Student: The target is an AraC family ligand binding domain-containing protein from Bacillota.

Target sequence: MADALFHGELVNANRLLYTPSDFAKSNLLYIQEIGELAAQKPHKSQRENLASYLFFIVEFGQGTLQYDQKLYHLAAGDCVFIDCHKPYYHESSHDLWRLRWVHLNGISMPGIEEKYRDRGGSLAFIQTI

Starting minibinder: SIFSFFLFILEFSSKGKKSAKLLEKAQAYLENGTPPDEDDKEEVKKIVDILKPLAEAFNKVLYFIYN

The two are predicted to dock like this:
């Protein structure tokens, strides 16, 4: 269910969904979803056990992310890298946020995420620099 | 190039669907500079605008892993 990330209450969400081939699922990285959203009111979302990895960028506004037992405060320009198999929870603040994102997967993604994390890679980083 | 690596490892299986064709056109633009036709110009540009900074973010992760 690719739309499990957004309830109907999220409003102005544009999402493009892609189905990988059997070859891609076994051998390549592939895009599952590209999207953008503009929150029209504060909202919350909690997810876990998705076969996916998520990059999202806060284009405008502010919000929070709880992931891997940590709380992150996110603002415009912040980019986040999430293993969606783990529980994560996000919500917008009074400054309702606009997000852009890509969901991807592939046989090498677990290794990429593990190596990045083991080397102390920052989960949240500023995209523009 | 950063875009060649990212796009080289992508594959689409949703042939014939409009969304898959738009992604293929965005890929061609990002990889080769192939301009989209007038019918899809705005939609392809939106996809490019979403993908470009996200591809850069992904490549920062890969670069970090190399060190």
């Amino acid at each position: 269910m690719a739309d499990a990330l957004f309830h109907g209450e999220l409003v102005n969400a544009n999402r493009l969904l892609y189905t990988p081939s059997d070859f891609a699922k076994s051998n390549l990285l592939y895009i599952q979803e590209i999207g953008e959203l503009a929150a029209q009111k504060p909202h919350k979302s909690q997810r876990e056990n998705l076969a996916s990895y998520l990059f999202f960028i806060v284009e405008f506004g502010q919000g929070t992310l709880q992931y891997d037992q940590k709380l992150y405060h996110l603002a415009a320009g912040d980019c986040v890298f999430i293993d969606c198999h783990k529980p994560y929870y996000h919500e917008s603040s009074h400054d309702l946020w606009r997000l852009r994102w890509v969901h991807l997967n592939g046989i090498s993604m677990p290794g990429i995420e593990e190596k990045y994390r083991d080397r102390g890679g920052s989960l949240a980083f500023i995209q523009t620099i | 190039s950063i875009f060649s690596f990212f796009l080289f490892i992508l594959e689409f299986s949703s042939k014939g669907k409009k969304s898959a064709k738009l992604l293929e056109k965005a890929q061609a633009y990002l990889e080769n500079g192939t301009p989209p036709d007038e019918d899809d110009k705005e939609e392809v540009k939106k996809i490019v605008d979403i993908l470009k900074p996200l591809a850069e973010a992904f490549n920062k992760v890969l670069y970090f892993i190399y060190n």

Tutor: All structures and outcomes here are computed predictions, untested by experiment.

Student: What does binder serine 19 to lysine do? The serine touches target Leu16, and its backbone hydrogen-bonds to Tyr18.

Tutor: The modelled interaction hardly changes, so serine stays. Lysine rests against target Tyr18, perhaps offsetting the lost serine contacts.

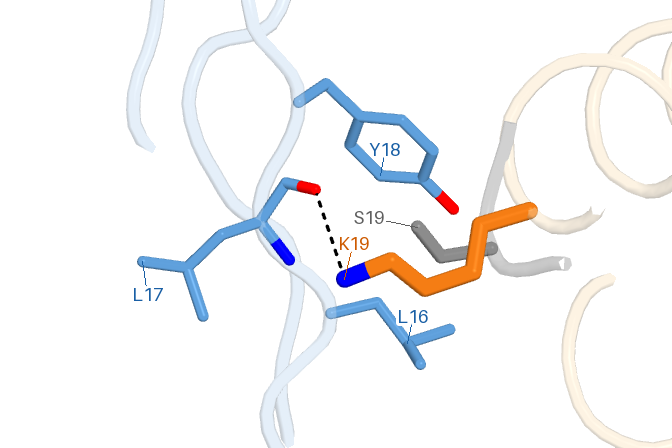
Serine 19 (gray) to lysine (orange), with target Leu16, Leu17 and Tyr18 (blue). Only one of the repeated predictions is pictured each time, with dashes for its possible hydrogen bonds; the discussion ignores those that don't recur across predictions.

Student: And alanine 57 to asparagine, in the binder's second helix, against target Phe55 and Phe125?

Tutor: That is computed to be unfavorable. Asparagine keeps Phe55 but trades Phe125 for target Ile57 and Cys79, possibly burying its amide without a partner.

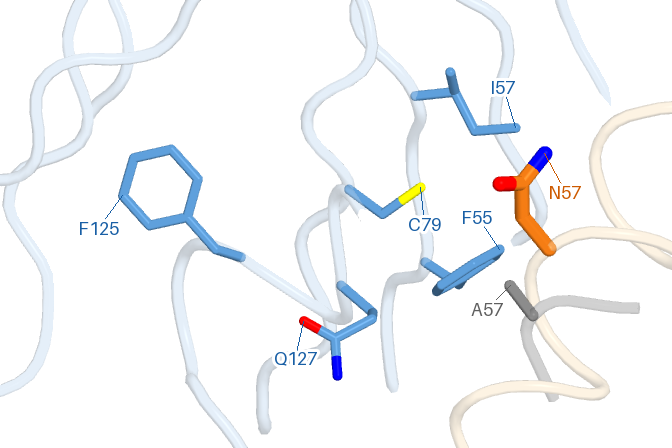
Alanine 57 to asparagine, with target Phe55, Cys79 and Phe125.

Student: Suppose it comes with isoleucine 9 to serine and phenylalanine 64 to leucine? The loop isoleucine touches target Leu29; the helical phenylalanine touches Tyr116 and Arg119 through Gly121.

Tutor: The modelled interaction gets stronger, making this the best design so far. Ser9 meets target Leu28, Leu64 keeps Tyr116 and Arg119, and Asn57 hydrogen-bonds to the target's Thr128 backbone. Satisfying the amide may help, but no substitution can take sole credit.

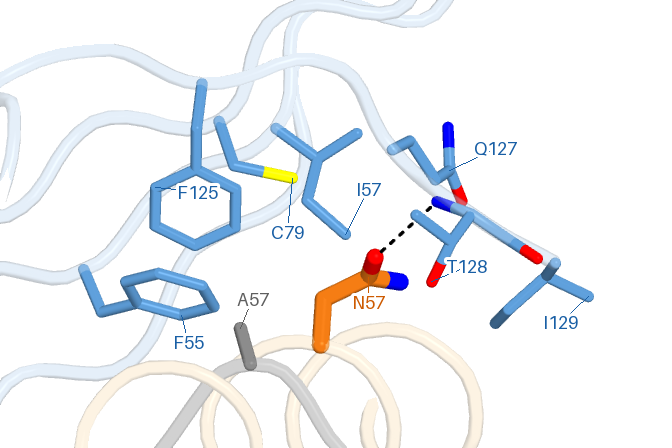
Alanine 57 to asparagine, with target Phe55, Gln127 and Thr128.

Student: From there, what about serine 19 to alanine with phenylalanine 58 to tyrosine? The serine grazes target Tyr18; the phenylalanine lies against Phe55 and Phe81.

Tutor: The pair is predicted to destabilize the complex greatly. No reliable arrangement emerges, so contacts cannot explain why.

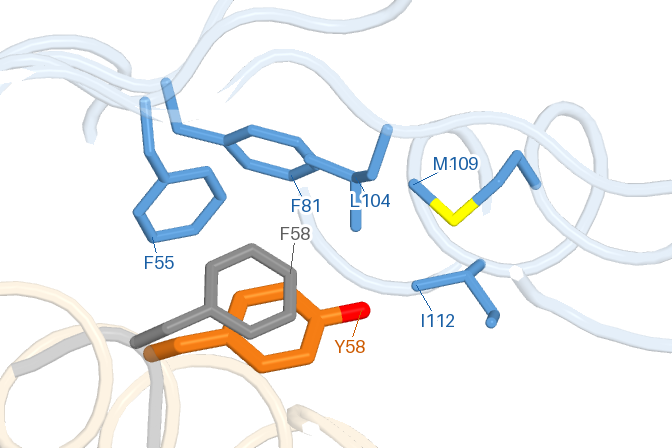
Phenylalanine 58 to tyrosine, with target Phe55 and Phe81.

Student: The binder's terminal residue bonds through its backbone to target Arg119. What about asparagine 67 to tyrosine?

Tutor: The modelled interaction gets weaker. That bond survives, but binder Ile65 loses its own to Arg119, which may be the cost.

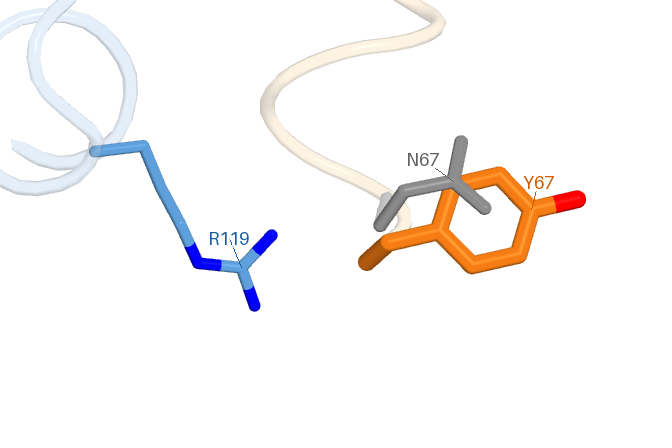
Asparagine 67 to tyrosine, with target Arg119.

Student: And glutamate 56 to lysine, at a helix position without lasting target contact?

Tutor: The charge reversal is computed to be neutral and is not kept. Lysine finds no steady partner either, probably facing solvent.

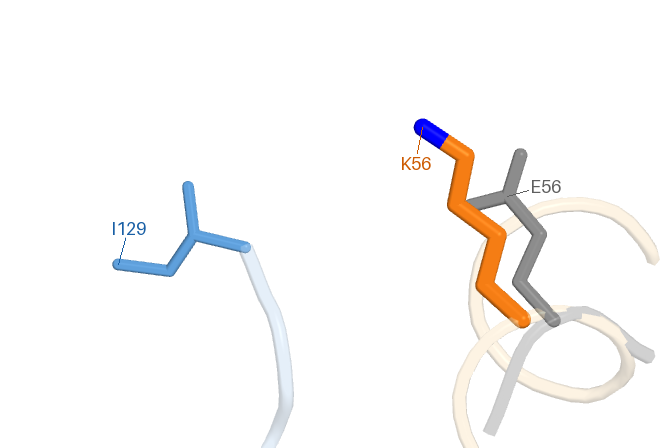
Glutamate 56 to lysine, with target Ile129.

Student: How about proline 53 to phenylalanine? The proline only brushes target Ile57, Arg100 and Gln127.

Tutor: It is predicted to destabilize the complex. The ring reaches target Phe55, Phe56, Ile57 and Cys79, but binder Asp49 and Ile50 lose their contacts with target Arg100 and Glu36. Its bulk may displace the helix.

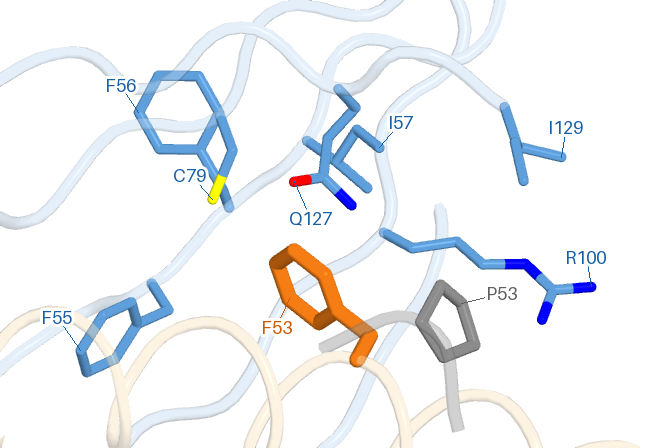
Proline 53 to phenylalanine, with target Phe55, Ile57 and Cys79.

Student: What of proline 53 to aspartate, glutamate 56 to leucine and isoleucine 65 to tyrosine? Only the isoleucine is well engaged, against target Ile112, Lys115 and Tyr116.

Tutor: The modelled interaction gets much weaker, and the binder cannot be placed reliably. Crowding at 65 or a buried charge at 53 could contribute, but neither is isolated.

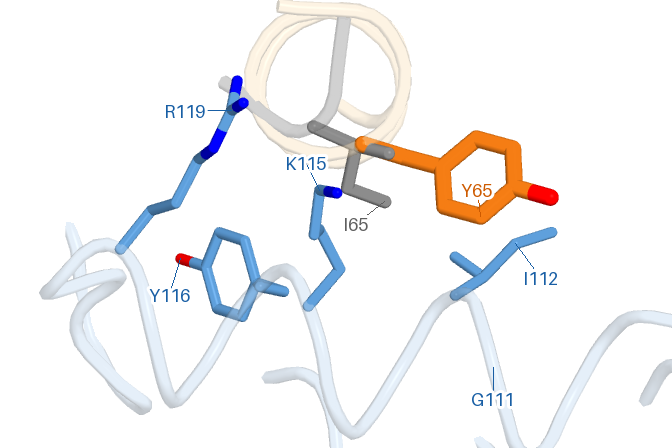
Isoleucine 65 to tyrosine, with target Ile112, Lys115 and Tyr116.

Student: And aspartate 49 to threonine, where the helix backbone bonds to target Arg100?

Tutor: It is computed to be unfavorable. The bond persists, so contacts offer little explanation; losing negative charge near arginine might matter.

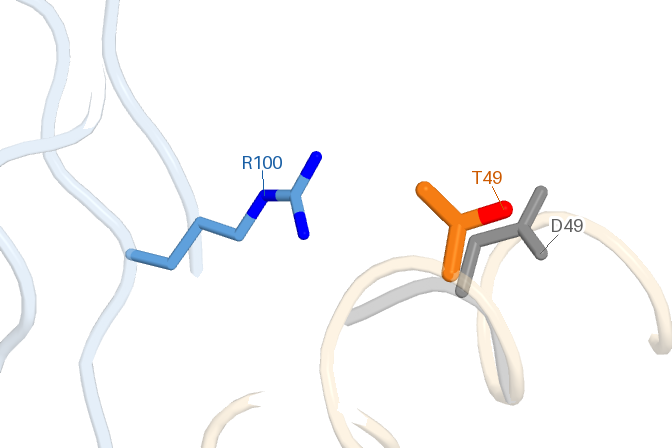
Aspartate 49 to threonine, with target Arg100.

Student: What about leucine 54 to isoleucine with phenylalanine 58 to tyrosine? The leucine nestles against target strand residues 55–57 and 100–102, the phenylalanine against Phe55 and Phe81.

Tutor: Together they weaken the modelled interaction. Ile54 loses target Phe56 and Arg100, Tyr58 loses Phe81, and binder Asn57 loses its Thr128 bond. This hydrophobic patch seems sensitive to shape.

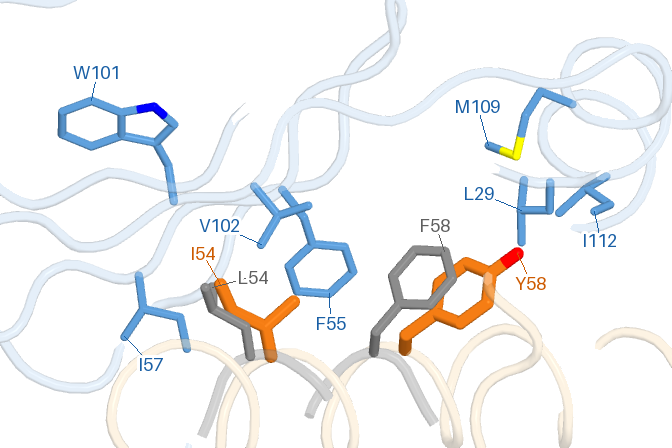
Leucine 54 to isoleucine and phenylalanine 58 to tyrosine, with target Phe55 and Trp101.

Student: Consider leucine 7 to arginine, lysine 46 to valine and leucine 64 to glutamate. Leu7 skims target Leu29 and Tyr30, Lys46 skims Asn14, and Leu64 rests on Tyr116 and Arg119.

Tutor: This variant is predicted to destabilize the complex. Arg7 has no steady partner, Val46 grazes target Glu36, and Glu64 stops packing against Arg119, though its backbone bond remains. Charges may substitute poorly for these leucines.

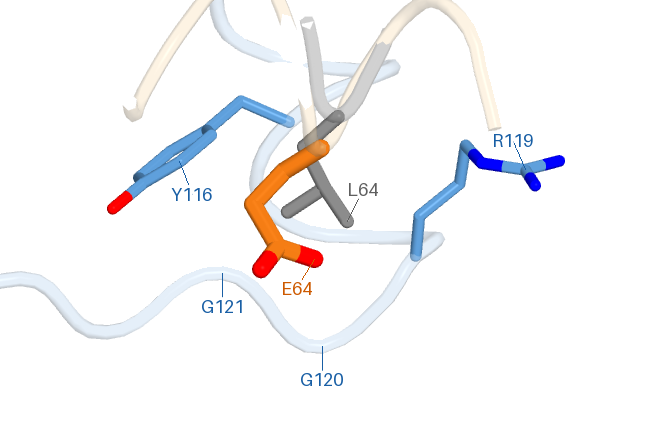
Leucine 64 to glutamate, with target Tyr116 and Arg119.

Student: And lysine 60 to histidine, leucine 64 to glutamine and asparagine 67 to glycine? The lysine touches target Phe125 and bonds to Ile126's backbone; the others engage Arg119.

Tutor: The combination is computed to be unfavorable. His60 and Gln64 both touch target Tyr116, but His60 loses the Ile126 bond and Gly67 only grazes Arg119. Those lost hydrogen bonds may outweigh the new packing.

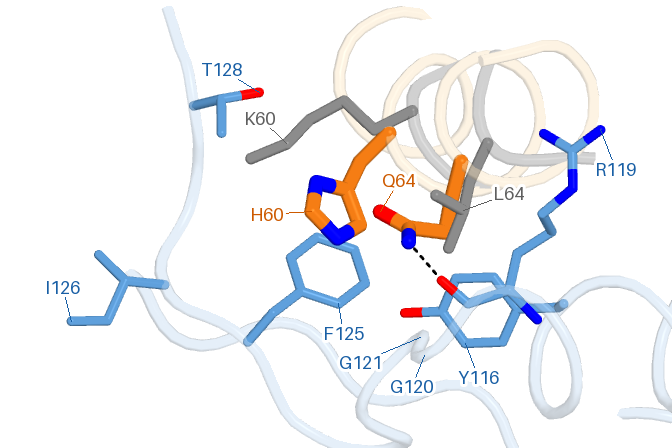
Leucine 64 to glutamine and lysine 60 to histidine, with target Tyr116, Arg119 and Phe125.

Student: What does leucine 54 to methionine do alone, in that patch around target Phe55 and Trp101?

Tutor: The modelled interaction gets far weaker. Methionine keeps every partner except target Phe56, so contacts scarcely explain so large a drop. Perhaps branched leucine fits better than a flexible chain.

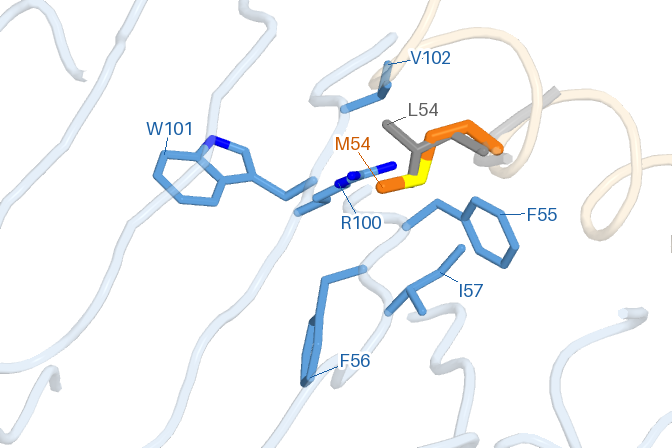
Leucine 54 to methionine, with target Phe55, Phe56 and Trp101.

Student: And isoleucine 65 to valine, against the target helix carrying Ile112, Lys115 and Tyr116?

Tutor: It is predicted to stabilize the complex and is carried forward. Valine keeps those contacts, while binder Phe58 gains target Leu104. A smaller side chain may let the helix settle closer.

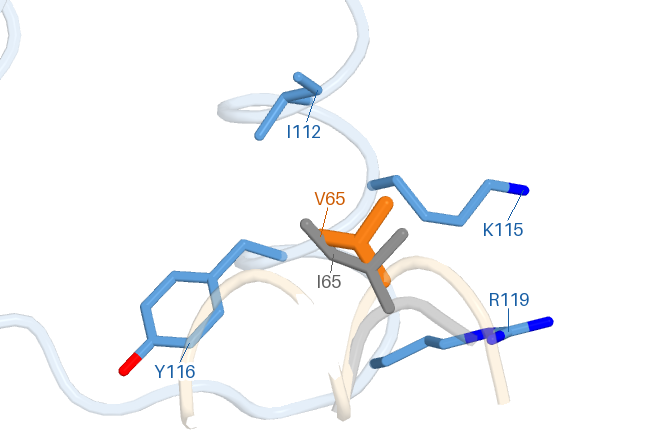
Isoleucine 65 to valine, with target Ile112, Lys115 and Tyr116.

Student: How about serine 9 to glutamine? The serine now touches target Leu28 and Tyr30.

Tutor: Predicted stability is about the same, so serine remains. Glutamine keeps only Leu28, suggesting the Tyr30 contact matters little.

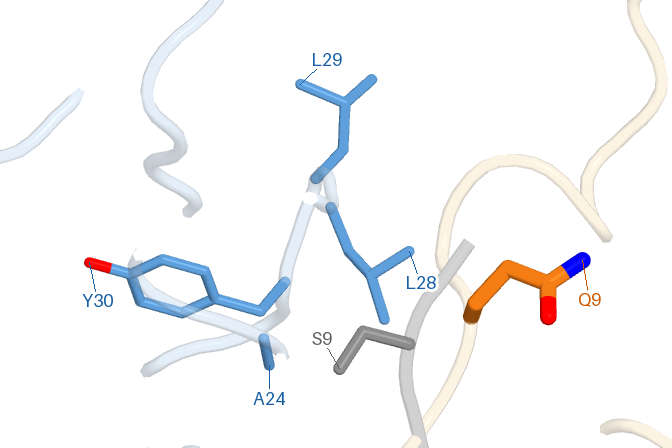
Serine 9 to glutamine, with target Leu28 and Tyr30.

Student: What about glutamate 11 to aspartate with serine 19 to lysine? The loop glutamate touches target Phe23 and pairs backbones with Ser21; the serine brushes Leu17 and Tyr18.

Tutor: The pair is computed to be favorable, and both join the best design so far. Asp11 adds hydrogen bonding to target Ser21, Lys19 bonds to Leu17's backbone, and binder Phe8 gains target Tyr30, Leu104 and Met109. The shorter aspartate may anchor the loop, though its share is uncertain: lysine alone was neutral only in a different background.

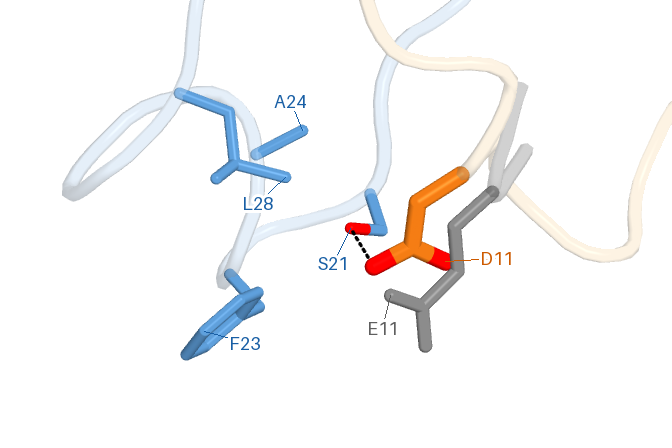
Glutamate 11 to aspartate, with target Ser21 and Phe23.

Student: And leucine 7 to methionine, serine 9 to glutamine and lysine 52 to glutamate? Leu7 grazes target Leu29, Ser9 touches Leu28 and pairs backbones with Leu29, and Lys52 has no steady partner.

Tutor: The modelled interaction is essentially unchanged, and the variant is set aside. Met7 settles against target Leu29 and the other two positions behave as before, while binder Phe12 loses target Thr19. Small effects may cancel.

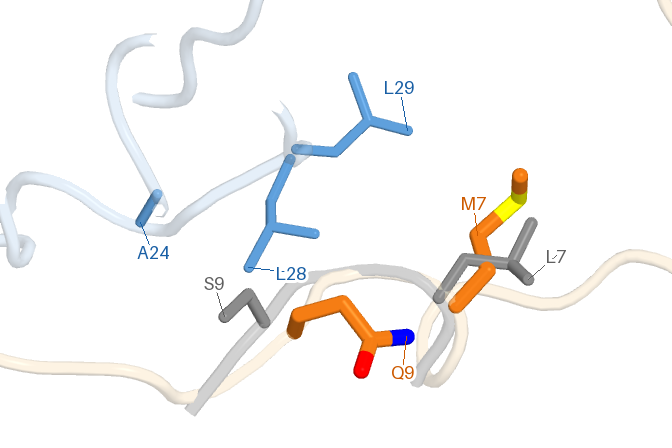
Serine 9 to glutamine and leucine 7 to methionine, with target Leu28 and Leu29.

Student: What about phenylalanine 58 to tyrosine alone? The ring now meets target Phe55, Phe81 and Leu104.

Tutor: That is predicted to destabilize the complex. Tyrosine loses Leu104, and its hydroxyl probably suits these nonpolar surroundings poorly, consistent with both earlier variants containing it.

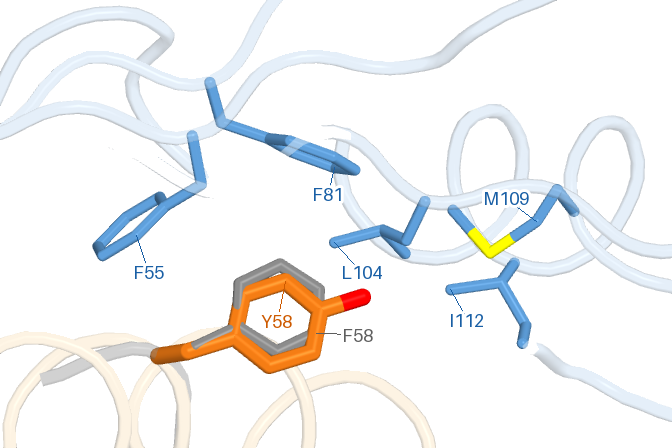
Phenylalanine 58 to tyrosine, with target Phe55, Phe81 and Leu104.

Student: And leucine 7 to methionine alone, where leucine just reaches target Leu29?

Tutor: The modelled interaction gets stronger, and methionine is kept. It lies against Leu29, while binder Phe5 gains target Val102 and binder Lys19 gains target Leu16. Its longer reach likely helps, a benefit apparently masked earlier by the accompanying substitutions.

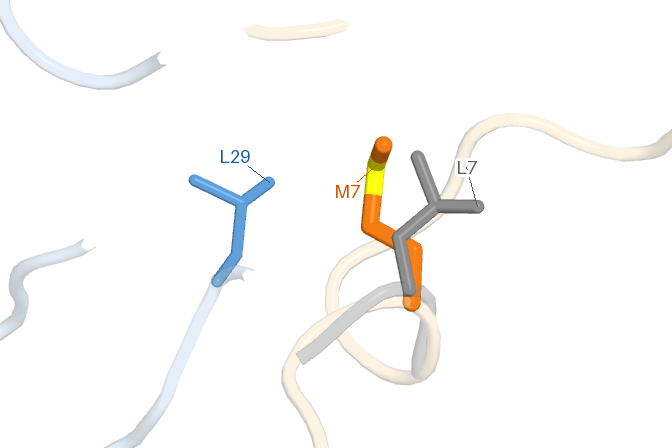
Leucine 7 to methionine, with target Leu29.

Student: Which design is best overall?

Tutor: This one, with a far stronger predicted interaction than the start: SIFSFFMFSLDFSSKGKKKAKLLEKAQAYLENGTPPDEDDKEEVKKIVDILKPLAENFNKVLYLVYN

It carries Met7, Ser9, Asp11, Lys19, Asn57, Leu64 and Val65.

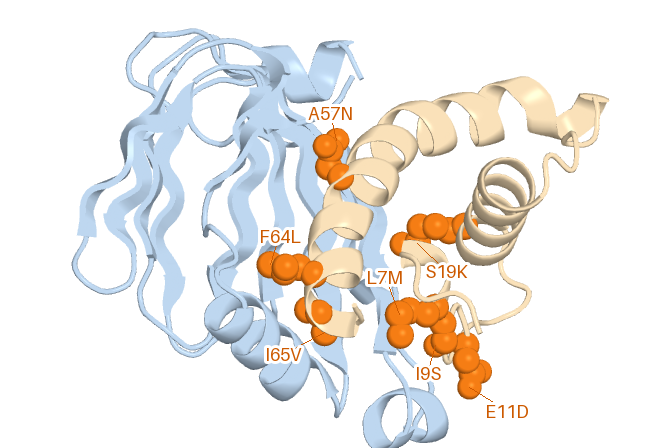
The final complex, with target pale blue, binder pale orange and substituted side chains as orange spheres.

Student: So what does this target want from a binder?

Tutor: The predictions favor a closely fitted hydrophobic helix face: binder Leu54 and Phe58 on the target strands around Phe55, then binder Val61, Leu64 and a compact Val65 around target Tyr116. Polar binder residues border it, with Asn57 and Lys60 bonding to target Thr128, and Asp49 beside target Arg100.

In the binder's loop, they favor nonpolar Phe5, Met7 and Phe8 along target Leu29 to Ile31, with backbone pairing and a short hydrogen-bonding side chain at 11 facing target Ser21. Binder positions 9 and 56 tolerate the polar alternatives tried.

They disfavor methionine at binder position 54, tyrosine at 58 or 67, phenylalanine at 53 and threonine at 49. Extra contacts alone do not ensure a stronger predicted interaction.